User: The target is sarcosine oxidase from Oceanospirillaceae: MTQSTESLQPDNGQFWAEAALSRSACYRRTAVAQPMLAAGGQQLPERFDPQDVERAKKAGVLDLSGLLRAGYRGAGTPELLGNAGLPIPARPNLAAAGADGDWVLRLSNTEYWLLGSLTNRGETLAKLPGLDACDSGCLDATPDACYPLFCMDSHGWLMLTGEHVSDVMAKLCGVDLREEAFPLGSIAQTSLARINGIIVHQEINGLTAYSILCDNASTDYLWTALIDAVQEFDGGPVGLASVVG

The starting binder is a nanobody, numbered sequentially along its chain: EVQLVESGGGVVQPGGSLRLSCAASGFSIRLNTMYWYRQAAGIERELIASINVFGETYYVKSVKGRFTISRDNSENTMYLQMNSLRAEDTGLYYCAKPPFVKRGDVIVPDPNRPYWGQGTLVTVSS

Predicted complex (target, then binder):
């Protein structure tokens, strides 16, 4: 209602299209945070308030949707990943961390998703072949080809951190996600909070972290469900600086 | 099946030039780090040049500035342009790629046991 009187924008239609492409599905929830930039120029929440660090240790909710992701499908994908210096998980539903902090998720025999490093904010991942939409170099017609997937267009990325991660997940997910049943590097492709998600057990700087990837249309709802679920553990929203410094 | 076929070797005088070719089949050179090795008589094969999936090149000191590695992804072929050839460049030249091996819950390339071609002979003599 009030935006037209304060705007100096020359073309609202083009501005909204550009803003939508650069903003998280949860932007209205995280816009109060101090921002920082990822390698692709998208914004990430850096810090909400001084209590971020303590919340992250207990039960932090972090919006990583602005951080680069990539995906590839095809029998040639392991060759690309391995020759690029990234780990190749040996079977579906395993994930592995590379030396620079990028994670490779194996979702099926031929489908791999890559999560950009929190510490270099996606810089290493941005260099991979085939991430440019105009570059069809990985789209060979052979049966062993490697095809890029555009995971940033389809999915949001939230992360739950801290000592109470499995307790929080027990409130939202019917699958046993405790450490004993869901060790580091495990993937569960299942329902949580009544939506479909990809759940990955990670560790960031010694802190337990579960990434959750879900359809963009569901990501704002998932944020609110996670924020509600962490309340009993003195949890809440956190920025990226609370996890990586 | 992975196949590598080297060609372009021959006899050349010191200071001359040759261009070697490595035709690949059964895999895409665009998705692989590719290597050139050479082997003089009575000596182990030595790595002399490589090109990675990012297009970055590496050369050992003895050939740097004289040899240039390149590739043509549409022809699935790698090249080694050799200029200012010396007698010590005489040998059998191989192209190579690493195989992949399982190491616990991950698969990694193994540069110690490459797939090899048959080699192409380069003789530099007066």
């Amino acid at each position: 209602m009030t935006q037209s009187t304060e705007s100096l924008q020359p073309d609202n239609g083009q501005f909204w299209a550009e803003a939508a492409l650069s903003r998280s599905a949860c932007y209205r929830r995280t816009a109060v945070a101090q921002p920082m930039l990822a390698a692709g120029g998208q914004q990430l929440p850096e810090r909400f308030d001084p209590q971020d660090v303590e919340r992250a240790k207990k039960a932090g909710v972090l919006d990583l949707s602005g951080l680069l992701r990539a995906g590839y499908r095809g029998a040639g994908t392991p060759e690309l990943l391995g020759n690029a210096g990234l780990p190749i998980p040996a079977r579906p539903n395993l994930a592995a961390a590379g030396a620079d902090g990028d994670w490779v998720l194996r979702l099926s025999n031929t489908e791999y998703w890559l999560l950009g490093s929190l510490t270099n904010r996606g810089e290493t991942l941005a260099k991979l072949p085939g991430l440019d939409a105009c570059d069809s170099g990985c789209l060979d017609a052979t049966p062993d080809a490697c095809y890029p997937l555009f995971c940033m267009d389809s999915h949001g990325w939230l992360m739950l951190t801290g000592e109470h991660v499995s307790d929080v997940m027990a409130k939202l997910c019917g699958v046993d996600l405790r450490e004993e049943a869901f060790p580091l590097g495990s993937i569960a492709q299942t329902s949580l909070a009544r939506i479909n998600g990809i759940i990955v057990h990670q560790e960031i700087n010694g802190l337990t972290a579960y990434s959750i990837l879900c359809d963009n249309a569901s990501t704002d709802y998932l944020w609110t469900a996670l924020i509600d679920a962490v309340q009993e553990f003195d949890g809440g929203p956190v920025g990226l600086a609370s996890v990586v410094g | 099946e992975v196949q590598l076929v080297e060609s372009g070797g021959g006899v050349v005088q010191p200071g001359g030039s040759l261009r070697l070719s490595c035709a690949a089949s059964g895999f895409s050179i665009r998705l692989n780090t590719m290597y050139w090795y050479r082997q003089a008589a009575g000596i182990e094969r030595e790595l002399i040049a490589s090109i990675n999936v990012f297009g970055e090149t590496y050369y050992v000191k003895s050939v740097k500035g004289r040899f240039t590695i390149s590739r043509d992804n549409s022809e699935n072929t790698m090249y080694l342009q050799m200029n200012s050839l010396r007698a010590e460049d005489t040998g059998l030249y191989y192209c190579a790629k690493p195989p992949f091996v399982k190491r616990g819950d991950v698969i990694v390339p193994d540069p110690n046991r490459p797939y090899w071609g048959q080699g192409t002979l380069v003789t530099v003599s007066s």

All structures and binding outcomes here are computed predictions, with nothing measured experimentally.

What do the binder mutations Leu31→Arg, Thr33→Leu and Phe54→Met do?

Reply: They are predicted to weaken binding greatly. In the starting design, our template, Leu31 in CDR1 rests against target Gly76, Leu80 and Cys146, and the backbones of Leu31 and Thr33 hydrogen-bond to target Asn83. Phe54 in CDR2 covers target Ala84, Lys127, Leu128 and Pro129. Arginine may suit Leu31's nonpolar surroundings poorly, but the variant cannot be placed reliably, and no single mutation can be blamed.

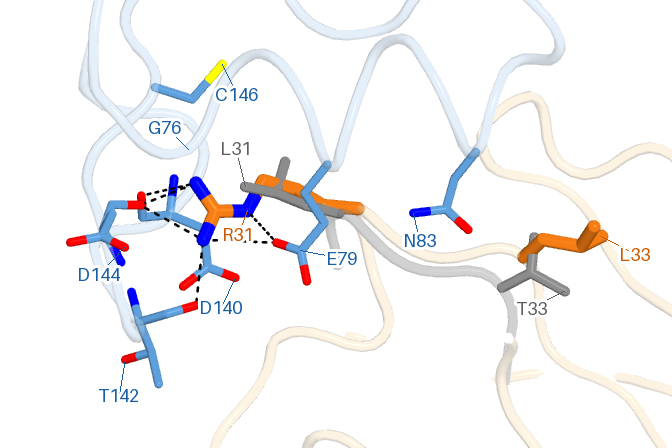
Leu31→Arg and Thr33→Leu near target Gly76, Glu79, Asn83 and Cys146, with old side chains gray, new ones orange and target residues blue. The close-ups each come from a single predicted structure, whose polar contacts are dashed; only those that persist from model to model count as bonds in the text.

User: What about Arg30→His, Val53→Tyr and Phe100→Leu?

Reply: Predicted binding weakens sharply. In the template, Arg30 has no stable partner, Val53 in CDR2 meets target Asn83 and Ala84, and Phe100 in CDR3 meets target Glu79, Gly82 and Ile88. Tyrosine could be too bulky beside the target helix, though there is no dependable bound structure to confirm it.

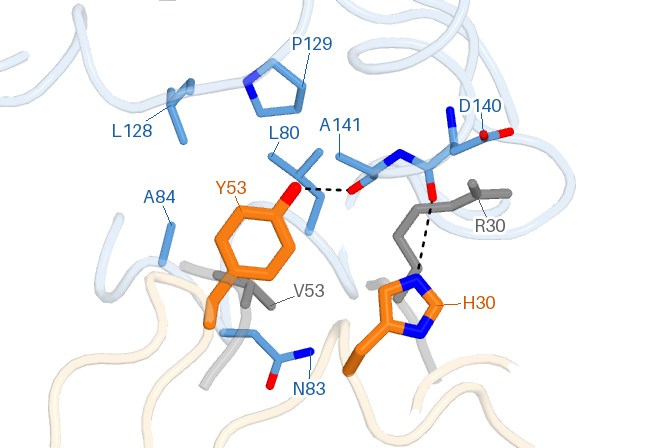
Val53→Tyr and Arg30→His, with target Leu80, Asn83, Ala84 and Pro129.

User: And Ser28→Pro, Arg30→Tyr and Ile107→Leu?

Reply: This variant is predicted to weaken binding severely, leaving its position on the target uncertain. Ser28 and Arg30 in CDR1 make no lasting contacts in the template. Ile107 in CDR3 pairs its backbone with target Ile88 and lies against Ile88 and Ala90. Isoleucine's branching favors an extended backbone, so leucine might loosen that pairing, or proline might distort CDR1.

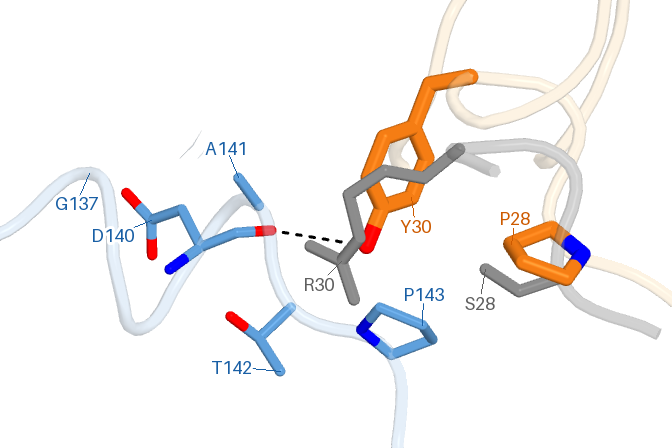
Arg30→Tyr and Ser28→Pro, with target Asp140, Ala141 and Thr142.

User: How does Val53→Ala with Ile107→Phe fare?

Reply: Much weaker binding is predicted, and no convincing complex emerges. Alanine offers less surface to target Asn83 and Ala84, while phenylalanine may crowd target Ile88 and Ala90. Either change of size could be responsible.

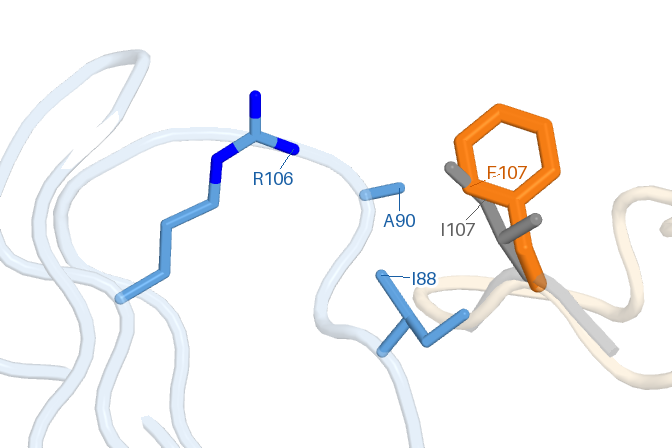
Ile107→Phe, with target Ile88, Ala90 and Arg106.

User: What does Pro109→Val do alone?

Reply: It is predicted to strengthen binding, and this variant becomes the template. Pro109 in CDR3 touches target Gly82, whereas valine reaches Asn83 too. Binder Leu31 gains contact with target Glu79, and binder Val106 with target Pro87. Meanwhile, binder Lys97 loses its salt bridge to target Glu79, and binder Phe100 leaves Gly82. Removing proline's ring may let the loop settle more comfortably against the helix.

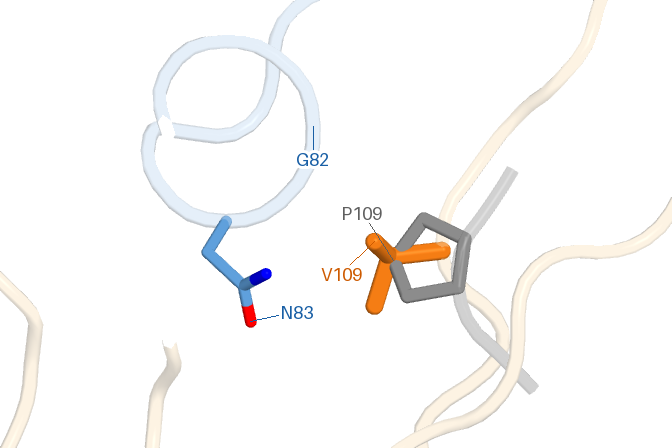
Pro109→Val, with target Gly82 and Asn83.

User: What happens with Ser28→Thr, Lys102→Gln and Val108→Arg?

Reply: Predicted binding strengthens, so all three join the template. Ser28 only grazes target Glu79, while threonine, with its extra methyl group, rests on target Thr142. In CDR3, position 102 still brushes target Ala90, and position 108 still lies against target Pro87. The Thr142 contact is a plausible contributor, but the mutations' effects cannot be separated.

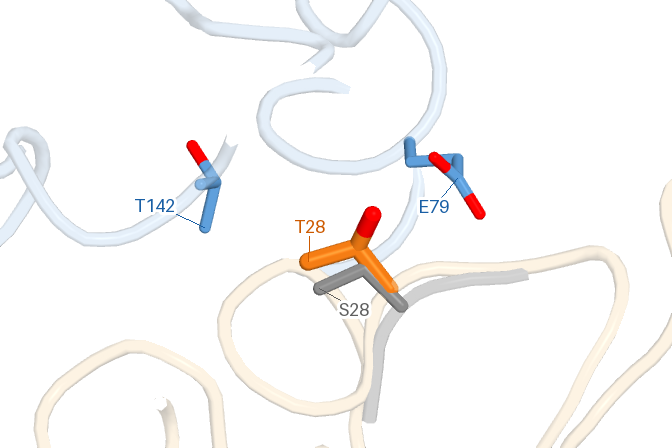
Ser28→Thr, with target Glu79 and Thr142.

User: And the reversal, Val109→Pro?

Reply: That is predicted to weaken binding, so valine stays. Proline keeps target Gly82 but gives up Asn83, and binder Phe100's new contacts with both apparently fail to compensate. Valine is thus favored over proline in two backgrounds, possibly for its fit against Asn83.

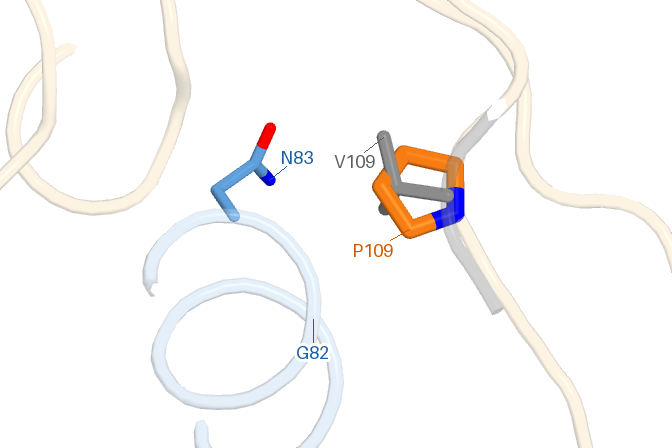
Val109→Pro, with target Gly82 and Asn83.

User: What about Pro98→Leu with Arg108→Pro?

Reply: The pair is predicted to weaken binding drastically, with no trustworthy placement. In the template, Pro98 skims target Asn83 and Arg108 leans on target Pro87. Removing one proline and adding another changes the shapes CDR3 can adopt, which may matter more than either contact.

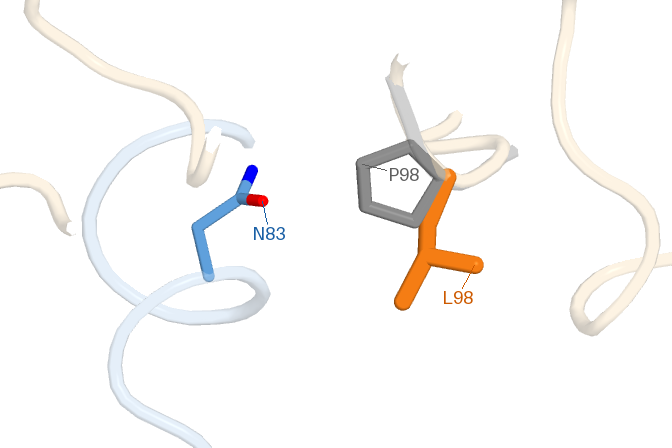
Pro98→Leu laid onto the template's pose, beside target Asn83.

User: How do Asn32→Ser and Val109→His fare?

Reply: Binding is expected to weaken greatly. Asn32 in CDR1 hydrogen-bonds to target Glu79 and Asn83, but the shorter serine loses both bonds and hardly reaches Glu79. His109 keeps valine's contacts and bonds to Glu79, and binder Thr33 gains a bond to Asn83. However, binder Val53 and Phe54 lose target Ala84, and Phe54 also loses target Lys127. The new bonds seem unable to offset the losses in CDR1 and CDR2.

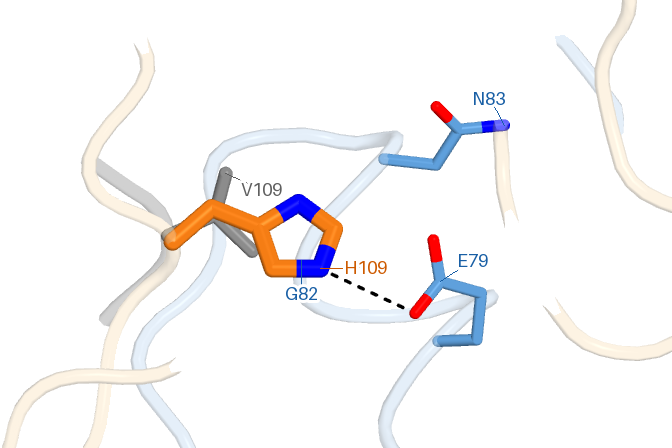
Val109→His, with target Glu79, Gly82 and Asn83.

User: What follows from Arg30→Ser and Glu56→Val?

Reply: Predicted binding is far weaker than the template's. Serine gives up Arg30's faint contacts with target Pro129 and Cys138, and position 56 in CDR2 has no consistent partner before or after. Binder Phe54 loses target Lys127, but these modest changes do not explain so large a drop.

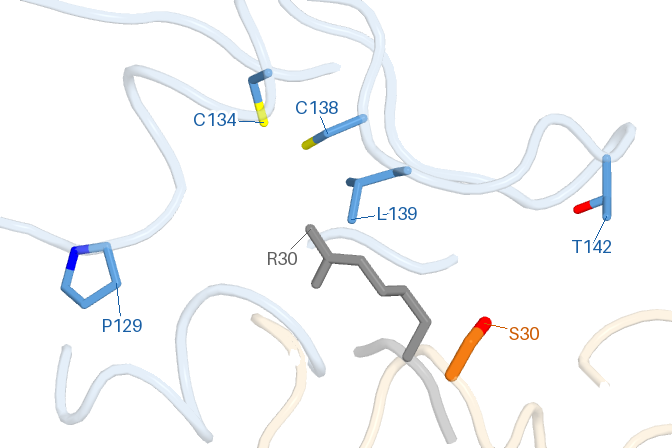
Arg30→Ser, with target Pro129, Cys138 and Thr142.

User: And Asn32→Leu with Phe54→Met?

Reply: Together they are predicted to weaken binding severely, and the bound arrangement is unresolved. Leucine's side chain cannot make Asn32's hydrogen bonds to target Glu79 and Asn83. Flexible methionine may also cover target Ala84 and Lys127 to Pro129 less well than a flat ring does.

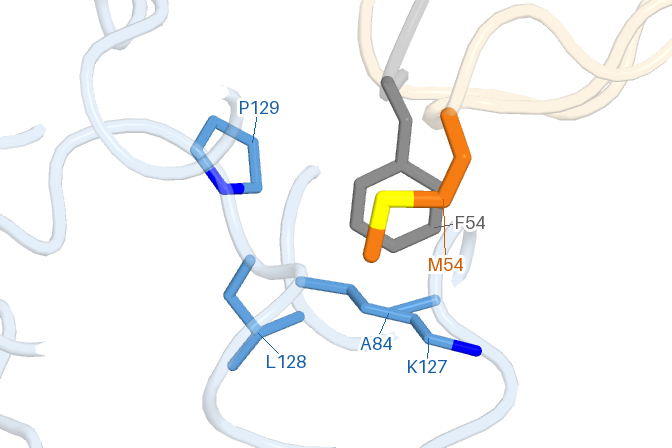
Phe54→Met, with target Ala84, Lys127, Leu128 and Pro129.

User: What do Asn32→His and Arg108→Leu do?

Reply: They weaken predicted binding by a wide margin. His32 touches target Glu79 and Asn83 but hydrogen-bonds only to Glu79, and binder Leu31 loses its Glu79 contact. Leu108 meets target Pro87 as arginine does. The missing bond to Asn83 is a reasonable suspect, consistent with the serine and leucine variants at position 32, though each carries a second mutation.

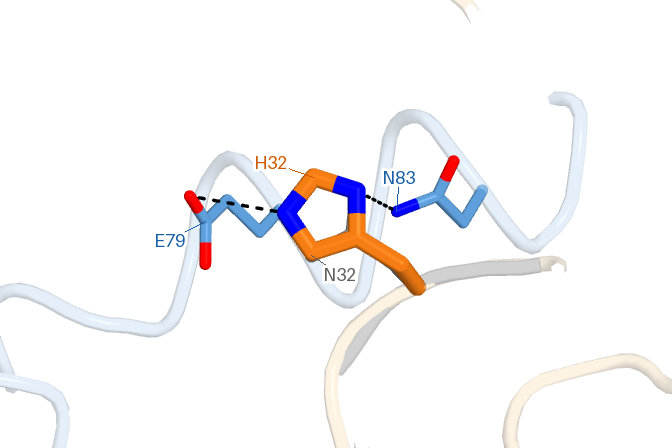
Asn32→His, with target Glu79 and Asn83.

User: How about Leu31→Asn, Val53→Phe and Val106→Phe?

Reply: A steep weakening is predicted, without a reliable complex. In the template, Leu31 lies against target Gly76, Glu79 and Leu80, Val53 against target Leu80, Asn83 and Ala84, and Val106 against target Pro87. Asparagine sacrifices nonpolar surface, and the rings may be too large for sites that hold valine.

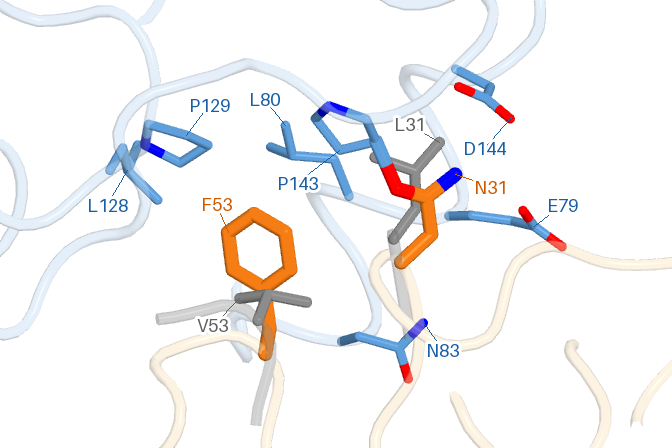
Val53→Phe and Leu31→Asn, with target Glu79, Leu80, Asn83 and Leu128.

User: What happens with Arg30→Ser and Phe100→Leu?

Reply: This pair is predicted to strengthen binding and enters the template. Ser30 trades faint contacts with target Pro129 and Cys138 for one with Ala141. Leu100 keeps target Pro78 and Glu79 but releases Ile88. In CDR1, Leu31 exchanges target Glu79 for Cys146, Asn32 settles against Glu79, and Thr33 gains a hydrogen bond to target Asn83, so that loop may sit better. Both mutations also appear in earlier variants with much weaker predicted binding, which suggests that their companions or the background matter there.

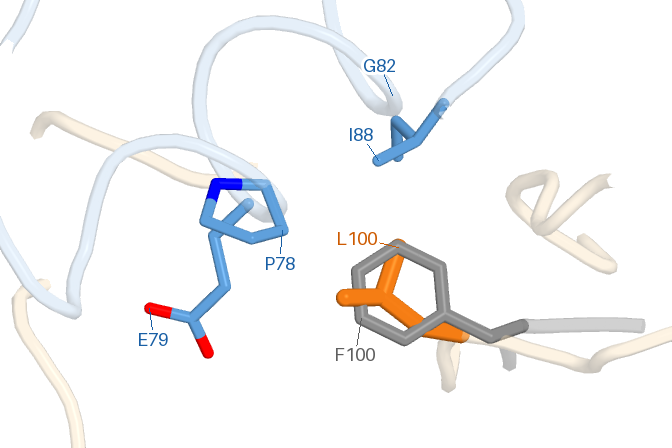
Phe100→Leu, with target Pro78, Glu79, Gly82 and Ile88.

User: And Leu100→Val with Ile107→Thr?

Reply: Modelled binding weakens sharply, and the binder has no clear placement. Valine may be too short to reach target Pro78 and Glu79. Threonine keeps isoleucine's branching but brings a hydroxyl to the nonpolar target residues Ile88 and Ala90, which is probably unfavorable.

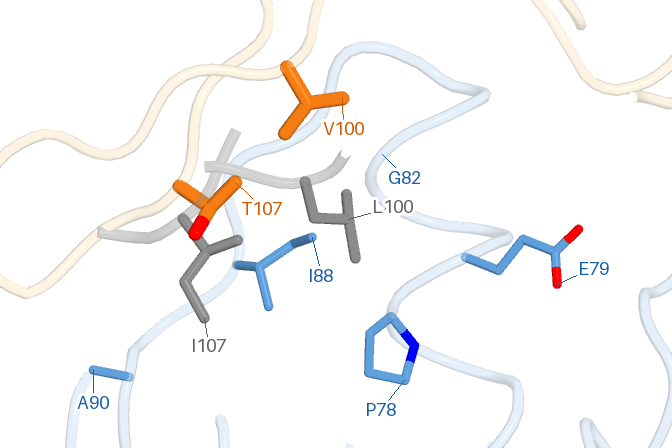
Ile107→Thr and Leu100→Val, with target Pro78, Glu79, Ile88 and Ala90.

User: What about Lys97→Asn and Gln102→Tyr?

Reply: These CDR3 mutations are predicted to weaken binding greatly. In the current template, Lys97 again forms a salt bridge with target Glu79, and Gln102 rests on target Ala90. Neutral asparagine cannot keep that bridge, and tyrosine may fit poorly, but the variant's structure is too uncertain to say which matters.

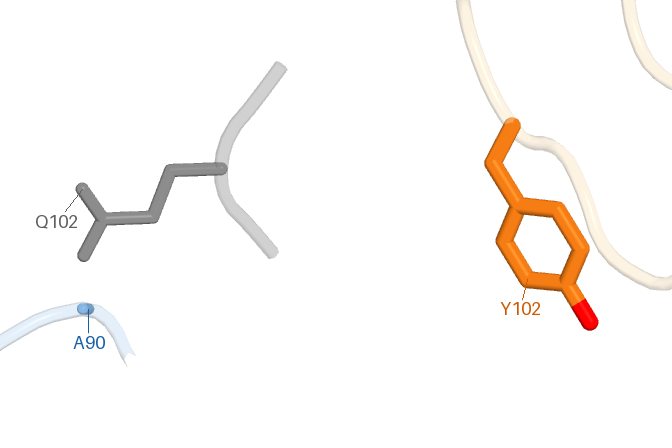
Gln102→Tyr laid onto the template's pose, beside target Ala90.

User: Which design is best overall, and what does this target want from a binder?

Reply: The best is the current template: EVQLVESGGGVVQPGGSLRLSCAASGFTISLNTMYWYRQAAGIERELIASINVFGETYYVKSVKGRFTISRDNSENTMYLQMNSLRAEDTGLYYCAKPPLVQRGDVIRVDPNRPYWGQGTLVTVSS

It carries Ser28→Thr, Arg30→Ser, Phe100→Leu, Lys102→Gln, Val108→Arg and Pro109→Val. It is predicted to bind far more strongly than the starting design, with a confidently modelled interface.

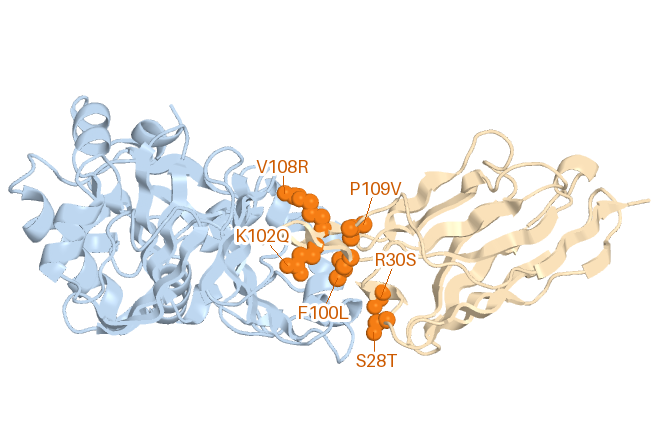
The whole final complex, with the target pale blue, the binder pale orange and side chains that differ from the start as orange spheres.

The predictions favor a binder that grips the target helix around Glu79 and Asn83. Binder Asn32 and Thr33 hydrogen-bond to Asn83, and positively charged Lys97 pairs with Glu79. Moderately sized nonpolar side chains surround them: leucine at binder positions 31 and 100, and valine at 53 and 109. The aromatic ring of binder Phe54 spans target Ala84, Lys127 and Leu128.

CDR3 also runs along the neighboring target loop. Binder Asp105 and Ile107 pair backbones with target Ala90 and Ile88 respectively, Asp105 forms a salt bridge with target Arg91, and binder Val106 and Arg108 meet target Pro87.

The predictions disfavor variants with polar residues at binder position 31, aromatic rings or alanine at 53, proline at 108 or 109, or replacements for Asn32, Phe54, Lys97 or Ile107. Only the preference for valine over proline at 109 rests on single mutations, so the rest is inferred from combined changes.